# Fitting a helix to an aromatic patch on an L,D-transpeptidase domain

This site poses a problem of mixed chemistry. Aromatic rings and prolines offer greasy surface to cover, but beside them lie amide side chains and backbone groups that need hydrogen-bond partners if water is displaced. The target is an L,D-TPase catalytic domain-containing protein from Bacillota, possibly one domain of a larger chain, and the binder is a 75-residue minibinder. Every structure and binding effect here is a computer prediction, with nothing measured.

Target sequence: MAYQIFISVGKKRMTVTRNGRTIRRYPIAVGKMLTPTPVGTYTIINKQPNPGGPFGVMWMGLSAPHYGIHGTNDPSSIGKNVSKGCIRMFNKDVLELSRMVPVGTRVYIGR

Starting binder: SEIARVLAKIAYARAQIRKYKRRLRRARRRRAGTSSSSRRRRYSRQATYAYTQLQINYILLDEYQEELAKAIANQ

The predicted pose of the binder on its target:
């Protein structure tokens, strides 16, 4: 069973596939123009529920330094270019994602 | 004061970064130095937790530094 995550910075959308089939799509917030979310191929390397601060209910770290997929305490930011590069999700969505995909899941970030 | 509050947050984040840099190096060293599978798993968990804290605190530090700049500008 192979999960993959595809992030479109331009569309501000995450697509999750399992064995090559789309099973979920989520709206996301991405980085500002001056601090863009870095395009590339990464993996999920850690998870922490309830990380504190602005991260909402879940943190999932990426193999890139200082980047992650996390929840938010500001749901109005979803769908916007507002972060310093991290991927923000609604808290309900990041919890669902966290239960679905394991550490080691590949994350492809493109335009 | 707003500036004093933000400086305290910066100091805390910097202290957390120093702490978890040390813990990460130590956990990696201890993992490399043991043949015990149970100890290797324990040290791997410690390394993972330390790196998670580093990722989080570097992001917080950047946020607090921006908050400080805004607080100074509003002075």
């Amino acid at each position: 069973m192979a999960y993959q995550i595809f992030i479109s910075v331009g569309k501000k959308r995450m697509t999750v596939t399992r064995n090559g089939r789309t099973i979920r799509r989520y709206p996301i917030a991405v980085g500002k123009m001056l601090t863009p979310t870095p395009v590339g191929t990464y993996t999920i390397i850690n998870k922490q529920p309830n990380p504190g601060g602005p991260f909402g209910v879940m943190w999932m770290g990426l193999s890139a330094p200082h980047y992650g997929i996390h929840g938010t305490n500001d749901p109005s930011s979803i769908g916007k270019n507002v972060s310093k590069g991290c991927i923000r999700m609604f808290n309900k969505d990041v919890l669902e994602l966290s239960r679905m995909v394991p550490v080691g899941t590949r994350v492809y970030i493109g335009r | 004061s707003e500036i004093a509050r933000v400086l305290a947050k910066i100091a805390y984040a910097r202290a957390q970064i120093r702490k978890y840099k040390r813990r990460l190096r130590r956990a990696r060293r201890r993992r490399a130095g043991t043949s015990s599978s149970s100890r290797r798993r324990r040290y791997s968990r410690q390394a993972t937790y330390a790196y998670t804290q580093l990722q989080i605190n570097y992001i917080l530090l950047d946020e607090y530094q921006e908050e400080l700049a805004k607080a100074i500008a509003n002075q």

The starting model binds through its second helix. At one end of the contact, binder Tyr51, Thr52, Gln53 and Gln55 meet a stretch of target strand that includes Ile45, Asn46 and Gln48. In the middle, binder Ile56, Tyr58, Ile59 and Leu60 cover a patch made of target Pro54, Phe55, Trp59, His66 and Cys86. Further along, binder Asp62 contacts target Lys84, and binder Glu66 forms salt bridges with target Lys32 and Lys84.

Each step mutates the template, meaning the best design so far, and is compared with it.

## The strand-facing turns and their surroundings

Step 1 combines Y51S and T52N, and the pair scores far below the template. Binder Tyr51 originally rests against target Ile45, while Thr52 hydrogen-bonds to target Asn46 and sits against both Asn46 and Gln48. The variant cannot be placed reliably on the target. Serine gives up a whole ring and asparagine changes the shape of a hydrogen-bonding group, but this step cannot separate their effects.

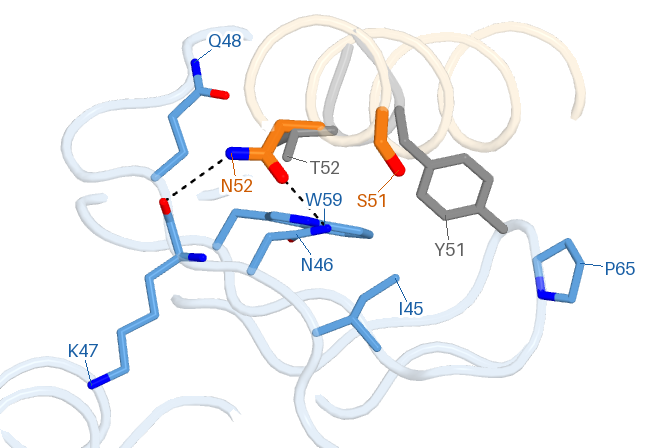
Y51S and T52N near target Ile45, Asn46 and Gln48, with old side chains in gray, new ones in orange and target residues in blue. Dashes in these pictures mark polar contacts in a single prediction; the discussion ignores those that don't recur across predictions.

Step 2, A15S, is predicted to be neutral. This position lies in the binder's first helix, and neither alanine nor serine keeps up any contact with the target, which probably explains why an added hydroxyl matters so little. The template keeps Ala15.

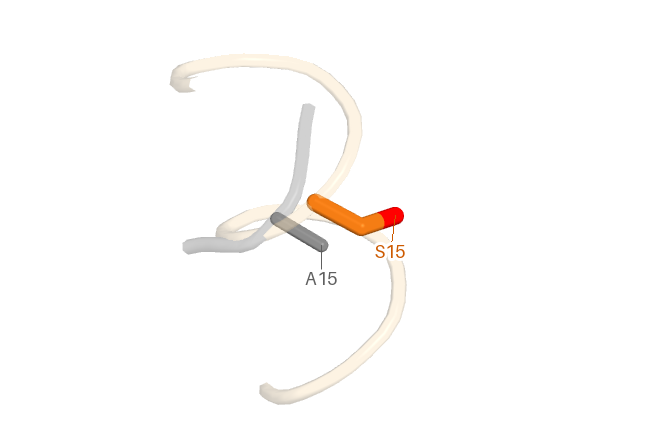
A15S, with no target residue near enough to be drawn.

In step 3, T52L proves far inferior by the score. Leucine has no hydroxyl to offer target Asn46 and needs more room than threonine, and the model no longer settles on a binding mode. A likely reading is that the amides of target Asn46 and Gln48 suit a small polar neighbor.

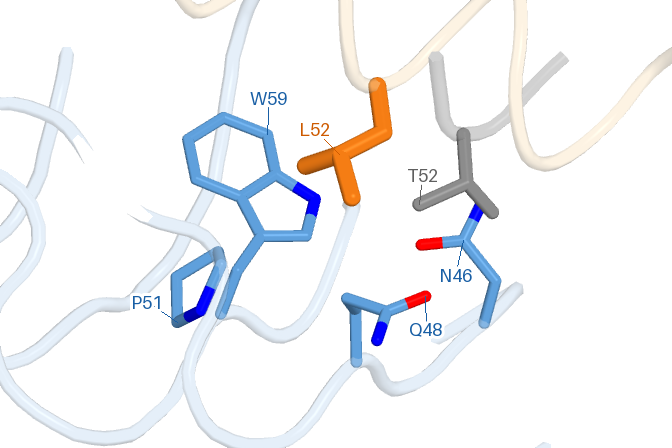
T52L beside target Asn46, Gln48 and Trp59.

Step 4 tries Q55Y, which is predicted to be strongly deleterious. Binder Gln55 lies against target Trp59 and hydrogen-bonds both to Asn46 and to the backbone of Leu62. With tyrosine there is no trustworthy complex to inspect. Glutamine's amide can donate and accept hydrogen bonds from the end of a slim, flexible chain, and a rigid phenol probably cannot reach the same partners.

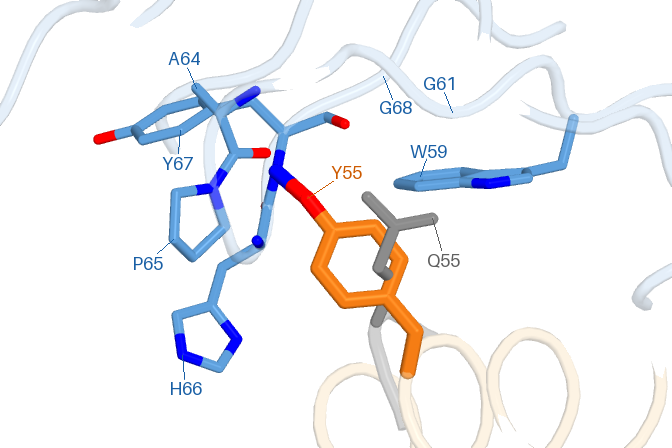
Q55Y among target Trp59, Pro65, His66 and Tyr67.

Y51L, in step 5, scores far below the template. The tyrosine's contact with target Ile45 might seem a job for any hydrophobic side chain, yet leucine leaves the binder's placement uncertain. The reach or flat face of the ring may be what counts.

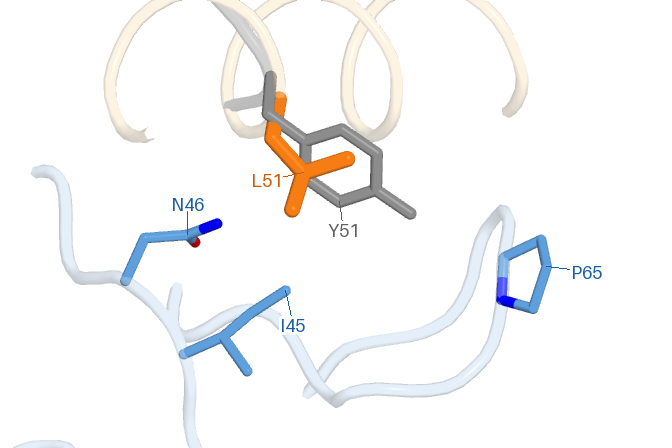
Y51L near target Ile45, Asn46 and Pro65.

Step 6 makes Y49F and scores about level with the template. Binder residue 49 only grazes target Gln48, with or without its hydroxyl, so that group seems to contribute little. Tyr49 stays.

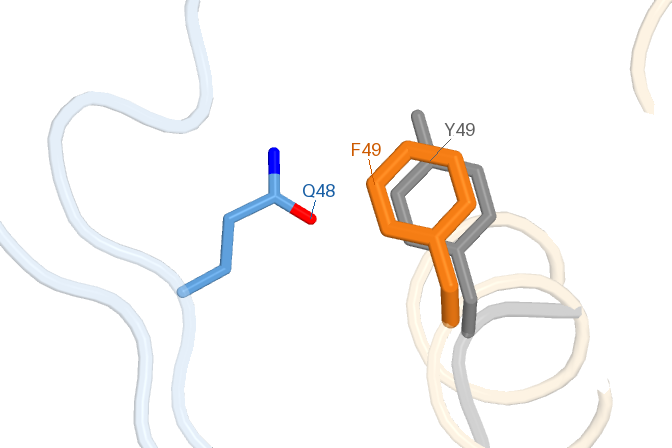
Y49F next to target Gln48.

Step 7 pairs Q55W with L60I, and the predicted effect is strongly deleterious. Tryptophan replaces the binder amide that links target Asn46 and Leu62, while isoleucine reshapes the side chain covering target Pro54 and Phe55. No dependable arrangement emerges. The result with Q55Y makes the bulky ring a plausible cause, but the effect of L60I alone is unknown.

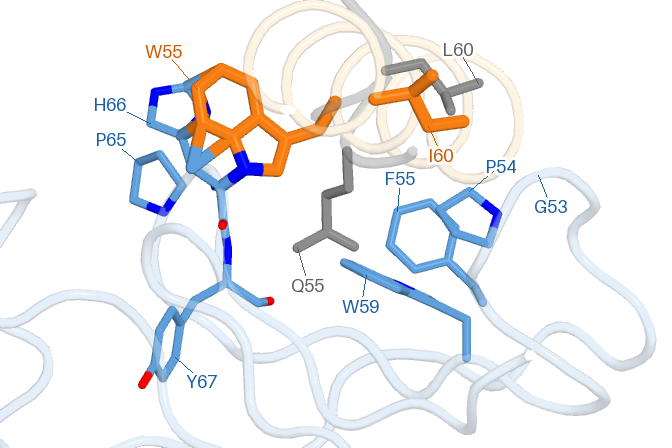
Q55W and L60I with target Pro54, Phe55, Trp59 and His66.

With T52H, step 8 comes out far inferior by the score. Histidine can form hydrogen bonds, but the model finds no convincing way to dock this variant. Polarity alone therefore seems insufficient beside target Asn46: an imidazole is much larger than threonine's side chain and holds its polar atoms further from the helix.

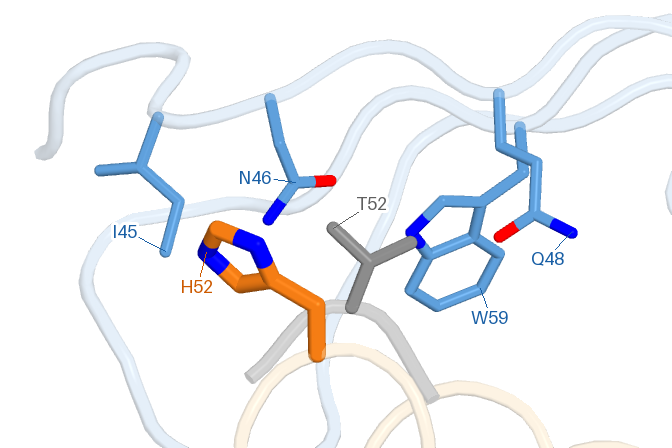
T52H near target Ile45, Asn46, Gln48 and Trp59.

Step 9, T52M, scores below the template, though less drastically than the other changes at this position. Methionine cannot reproduce threonine's hydroxyl bond to target Asn46, and the docking is again uncertain. Its flexibility may soften the penalty. Taken together, the variants suggest that this spot needs both small size and a well-placed hydroxyl, and the starting design remains the template.

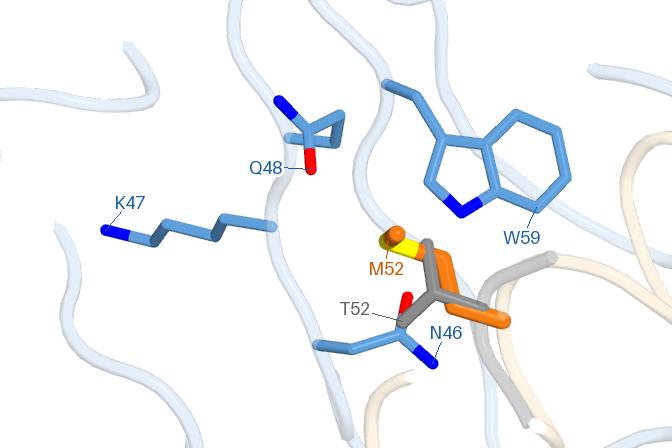
T52M beside target Asn46, Gln48 and Trp59.

## The hydrophobic patch and its borders

Step 10 introduces E63I, which is predicted to be beneficial. Binder Glu63 only brushes target Lys84, whereas isoleucine settles against target Pro54, extending the nonpolar face one helical turn beyond binder Leu60. Meanwhile binder Glu66 loses its salt bridge to target Lys84. Exposed ion pairs often contribute little because water competes for both charges, so covering the proline ring plausibly outweighs that loss. Ile63 joins the template.

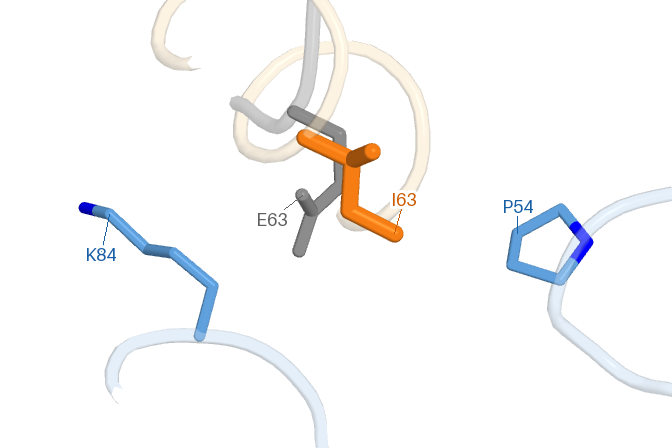
E63I with target Pro54 and Lys84.

In step 11, Y58D and L60D together score far below the new template. Binder Tyr58 had rested on target His66, and Leu60 on target Pro54 and Phe55. Both become short, charged side chains, and the binder has no well-defined position afterward. Carboxylates are costly to strip of water and aspartate is a poor helix former, though the pair does not show how much each mutation costs.

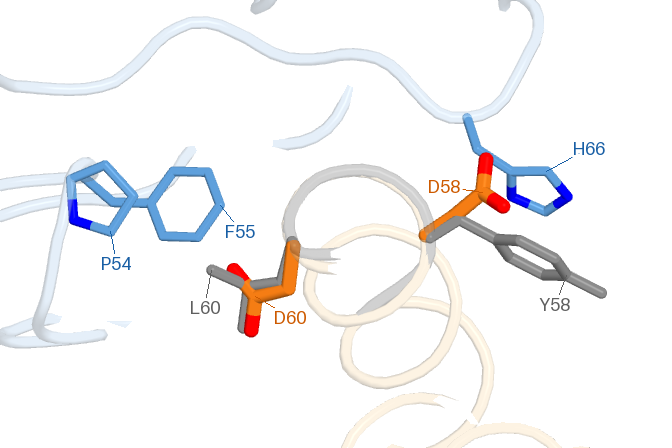
L60D and Y58D, with the variant laid onto the earlier design's pose, near target Pro54, Phe55 and His66.

Step 12 combines Q55F and I59L and is far inferior by the score. In the current template, binder Gln55 touches target Trp59 and His66 and hydrogen-bonds to Asn46 and the backbones of Leu62 and Tyr67. Binder Ile59 nestles among target Phe55, Trp59, His66 and Cys86. The variant yields no reliable complex. Phenylalanine can make none of the amide's hydrogen bonds, which fits the other aromatic replacements at 55, so the loss cannot be pinned on leucine.

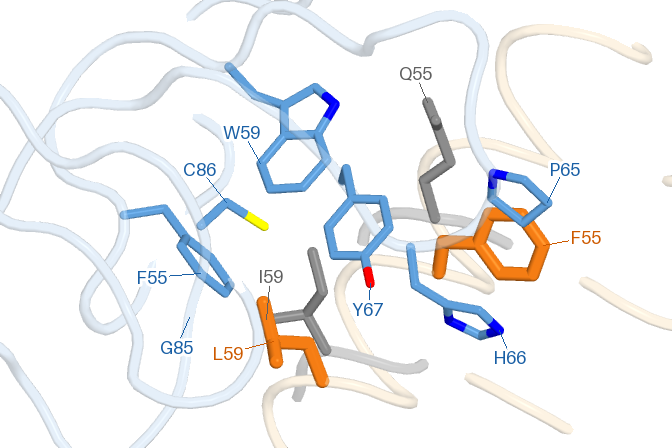
Q55F and I59L among target Phe55, Trp59, His66, Tyr67 and Cys86.

The mutation in step 13, Y51Q, is predicted to be deleterious, though less so than Y51L. Tyrosine's contact with target Ile45 disappears, and glutamine finds no lasting partner in its place. Since neither an aliphatic nor an amide side chain substitutes, the broad ring looks important. The contacts do not explain why glutamine does less harm than leucine.

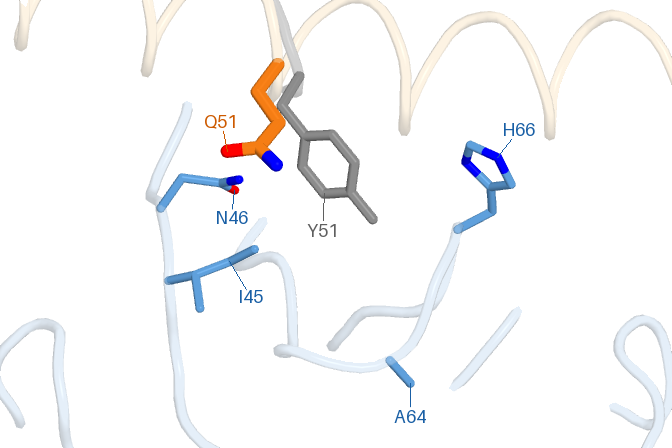
Y51Q near target Ile45, Asn46, Ala64 and His66.

Step 14 tests L60D alone, and it scores far below the template. With binder Leu60 no longer covering target Pro54 and Phe55, the predicted complex becomes unreliable, probably because those rings offer nothing to compensate a buried charge. This mutation is enough to produce a loss like that in step 11, leaving the effect of Y58D unresolved.

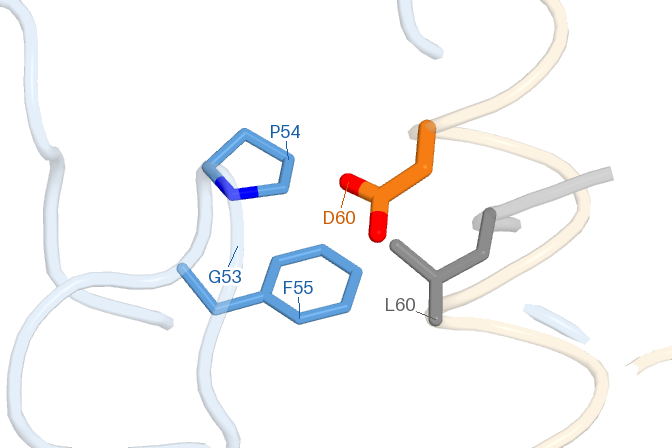
L60D beside target Gly53, Pro54 and Phe55.

Step 15 brings I3S and I59V, a combination that is superior by the score. Binder position 3, in the first helix, makes no sustained target contact before or after. Val59 keeps isoleucine's partners, target Phe55, Trp59, His66 and Cys86, with one carbon fewer, and binder Ile63 gains a contact with target Phe55. The smaller side chain may let the helix seat a little differently, but neither mutation is tested alone, so the credit belongs to the pair. Both carry forward.

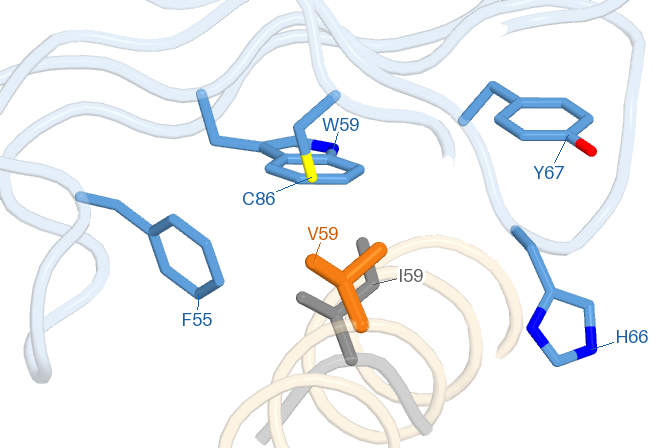
I59V among target Phe55, Trp59, His66 and Cys86.

I56M, in step 16, scores above that template and is kept. Binder Ile56 lies against target Phe55 and Trp59; methionine retains both and also reaches target Gln48. Its longer, unbranched chain can follow an uneven surface, and its polarizable sulfur is a good neighbor for aromatic rings, either of which could explain the gain. Binder Ile63 also shifts its contact from target Phe55 back to Pro54.

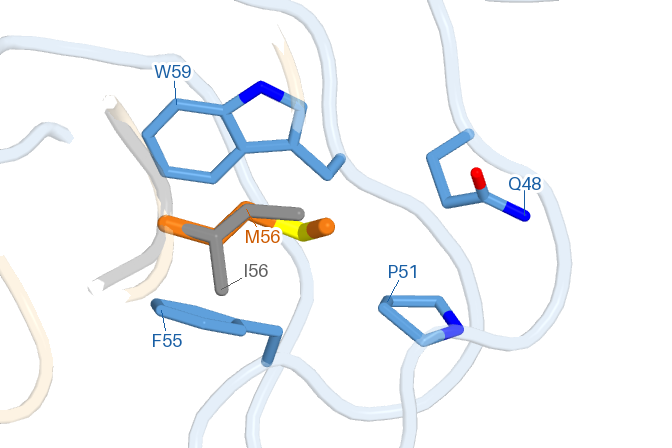
I56M with target Gln48, Pro51, Phe55 and Trp59.

## The lysine rim

Step 17 makes E66Q, and the predicted effect is neutral. In this template, binder Glu66 has no persistent target contact. Glutamine hydrogen-bonds to target Ser83 and leans on Lys84, but these additions bring no clear benefit, perhaps because water serves such exposed groups about equally well. Glu66 stays.

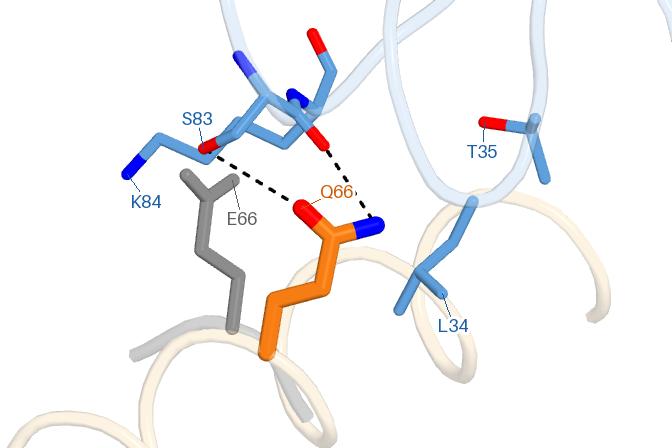
E66Q near target Leu34, Thr35, Ser83 and Lys84.

## The interface as a whole

The best design overall comes from step 16 and carries I3S, I56M, I59V and E63I. It scores far above the starting design, and its interface is predicted with confidence.

Final binder: SESARVLAKIAYARAQIRKYKRRLRRARRRRAGTSSSSRRRRYSRQATYAYTQLQMNYVLLDIYQEELAKAIANQ

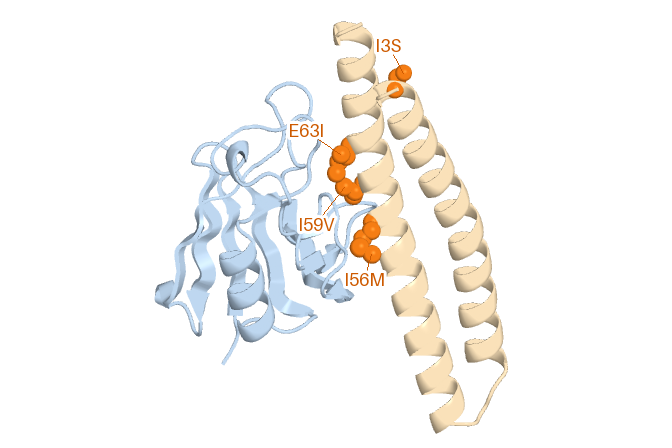
The whole final complex, with the target in pale blue, the binder in pale orange and side chains that differ from the start as orange spheres.

The predictions favor a helix with a precise polar anchor beside a nonpolar stripe. The anchor needs the small hydroxyl-bearing Thr52 at target Asn46, and the Gln55 amide linking target Asn46 to the backbone of Leu62. Binder Tyr51 supplies a ring that lies on target Ile45 and, in the final model, His66. Binder Gln53 hydrogen-bonds to target Gln48 and Tyr58 rests on target His66, although neither is tested on its own.

Along the stripe, the favored binder residues are a flexible methionine at 56 over target Gln48, Phe55 and Trp59, a compact valine at 59 (adopted together with Ser3) against Phe55, Trp59 and Cys86, leucine at 60 over Pro54 and Phe55, and isoleucine at 63 on Pro54.

The predictions argue against larger side chains at binder position 52, aromatic rings at 55, removing the ring at 51 and placing a carboxylate at 60. Conservative changes at 15, 49 and 66 make little difference, and the starting salt bridges to the target's lysines appear dispensable.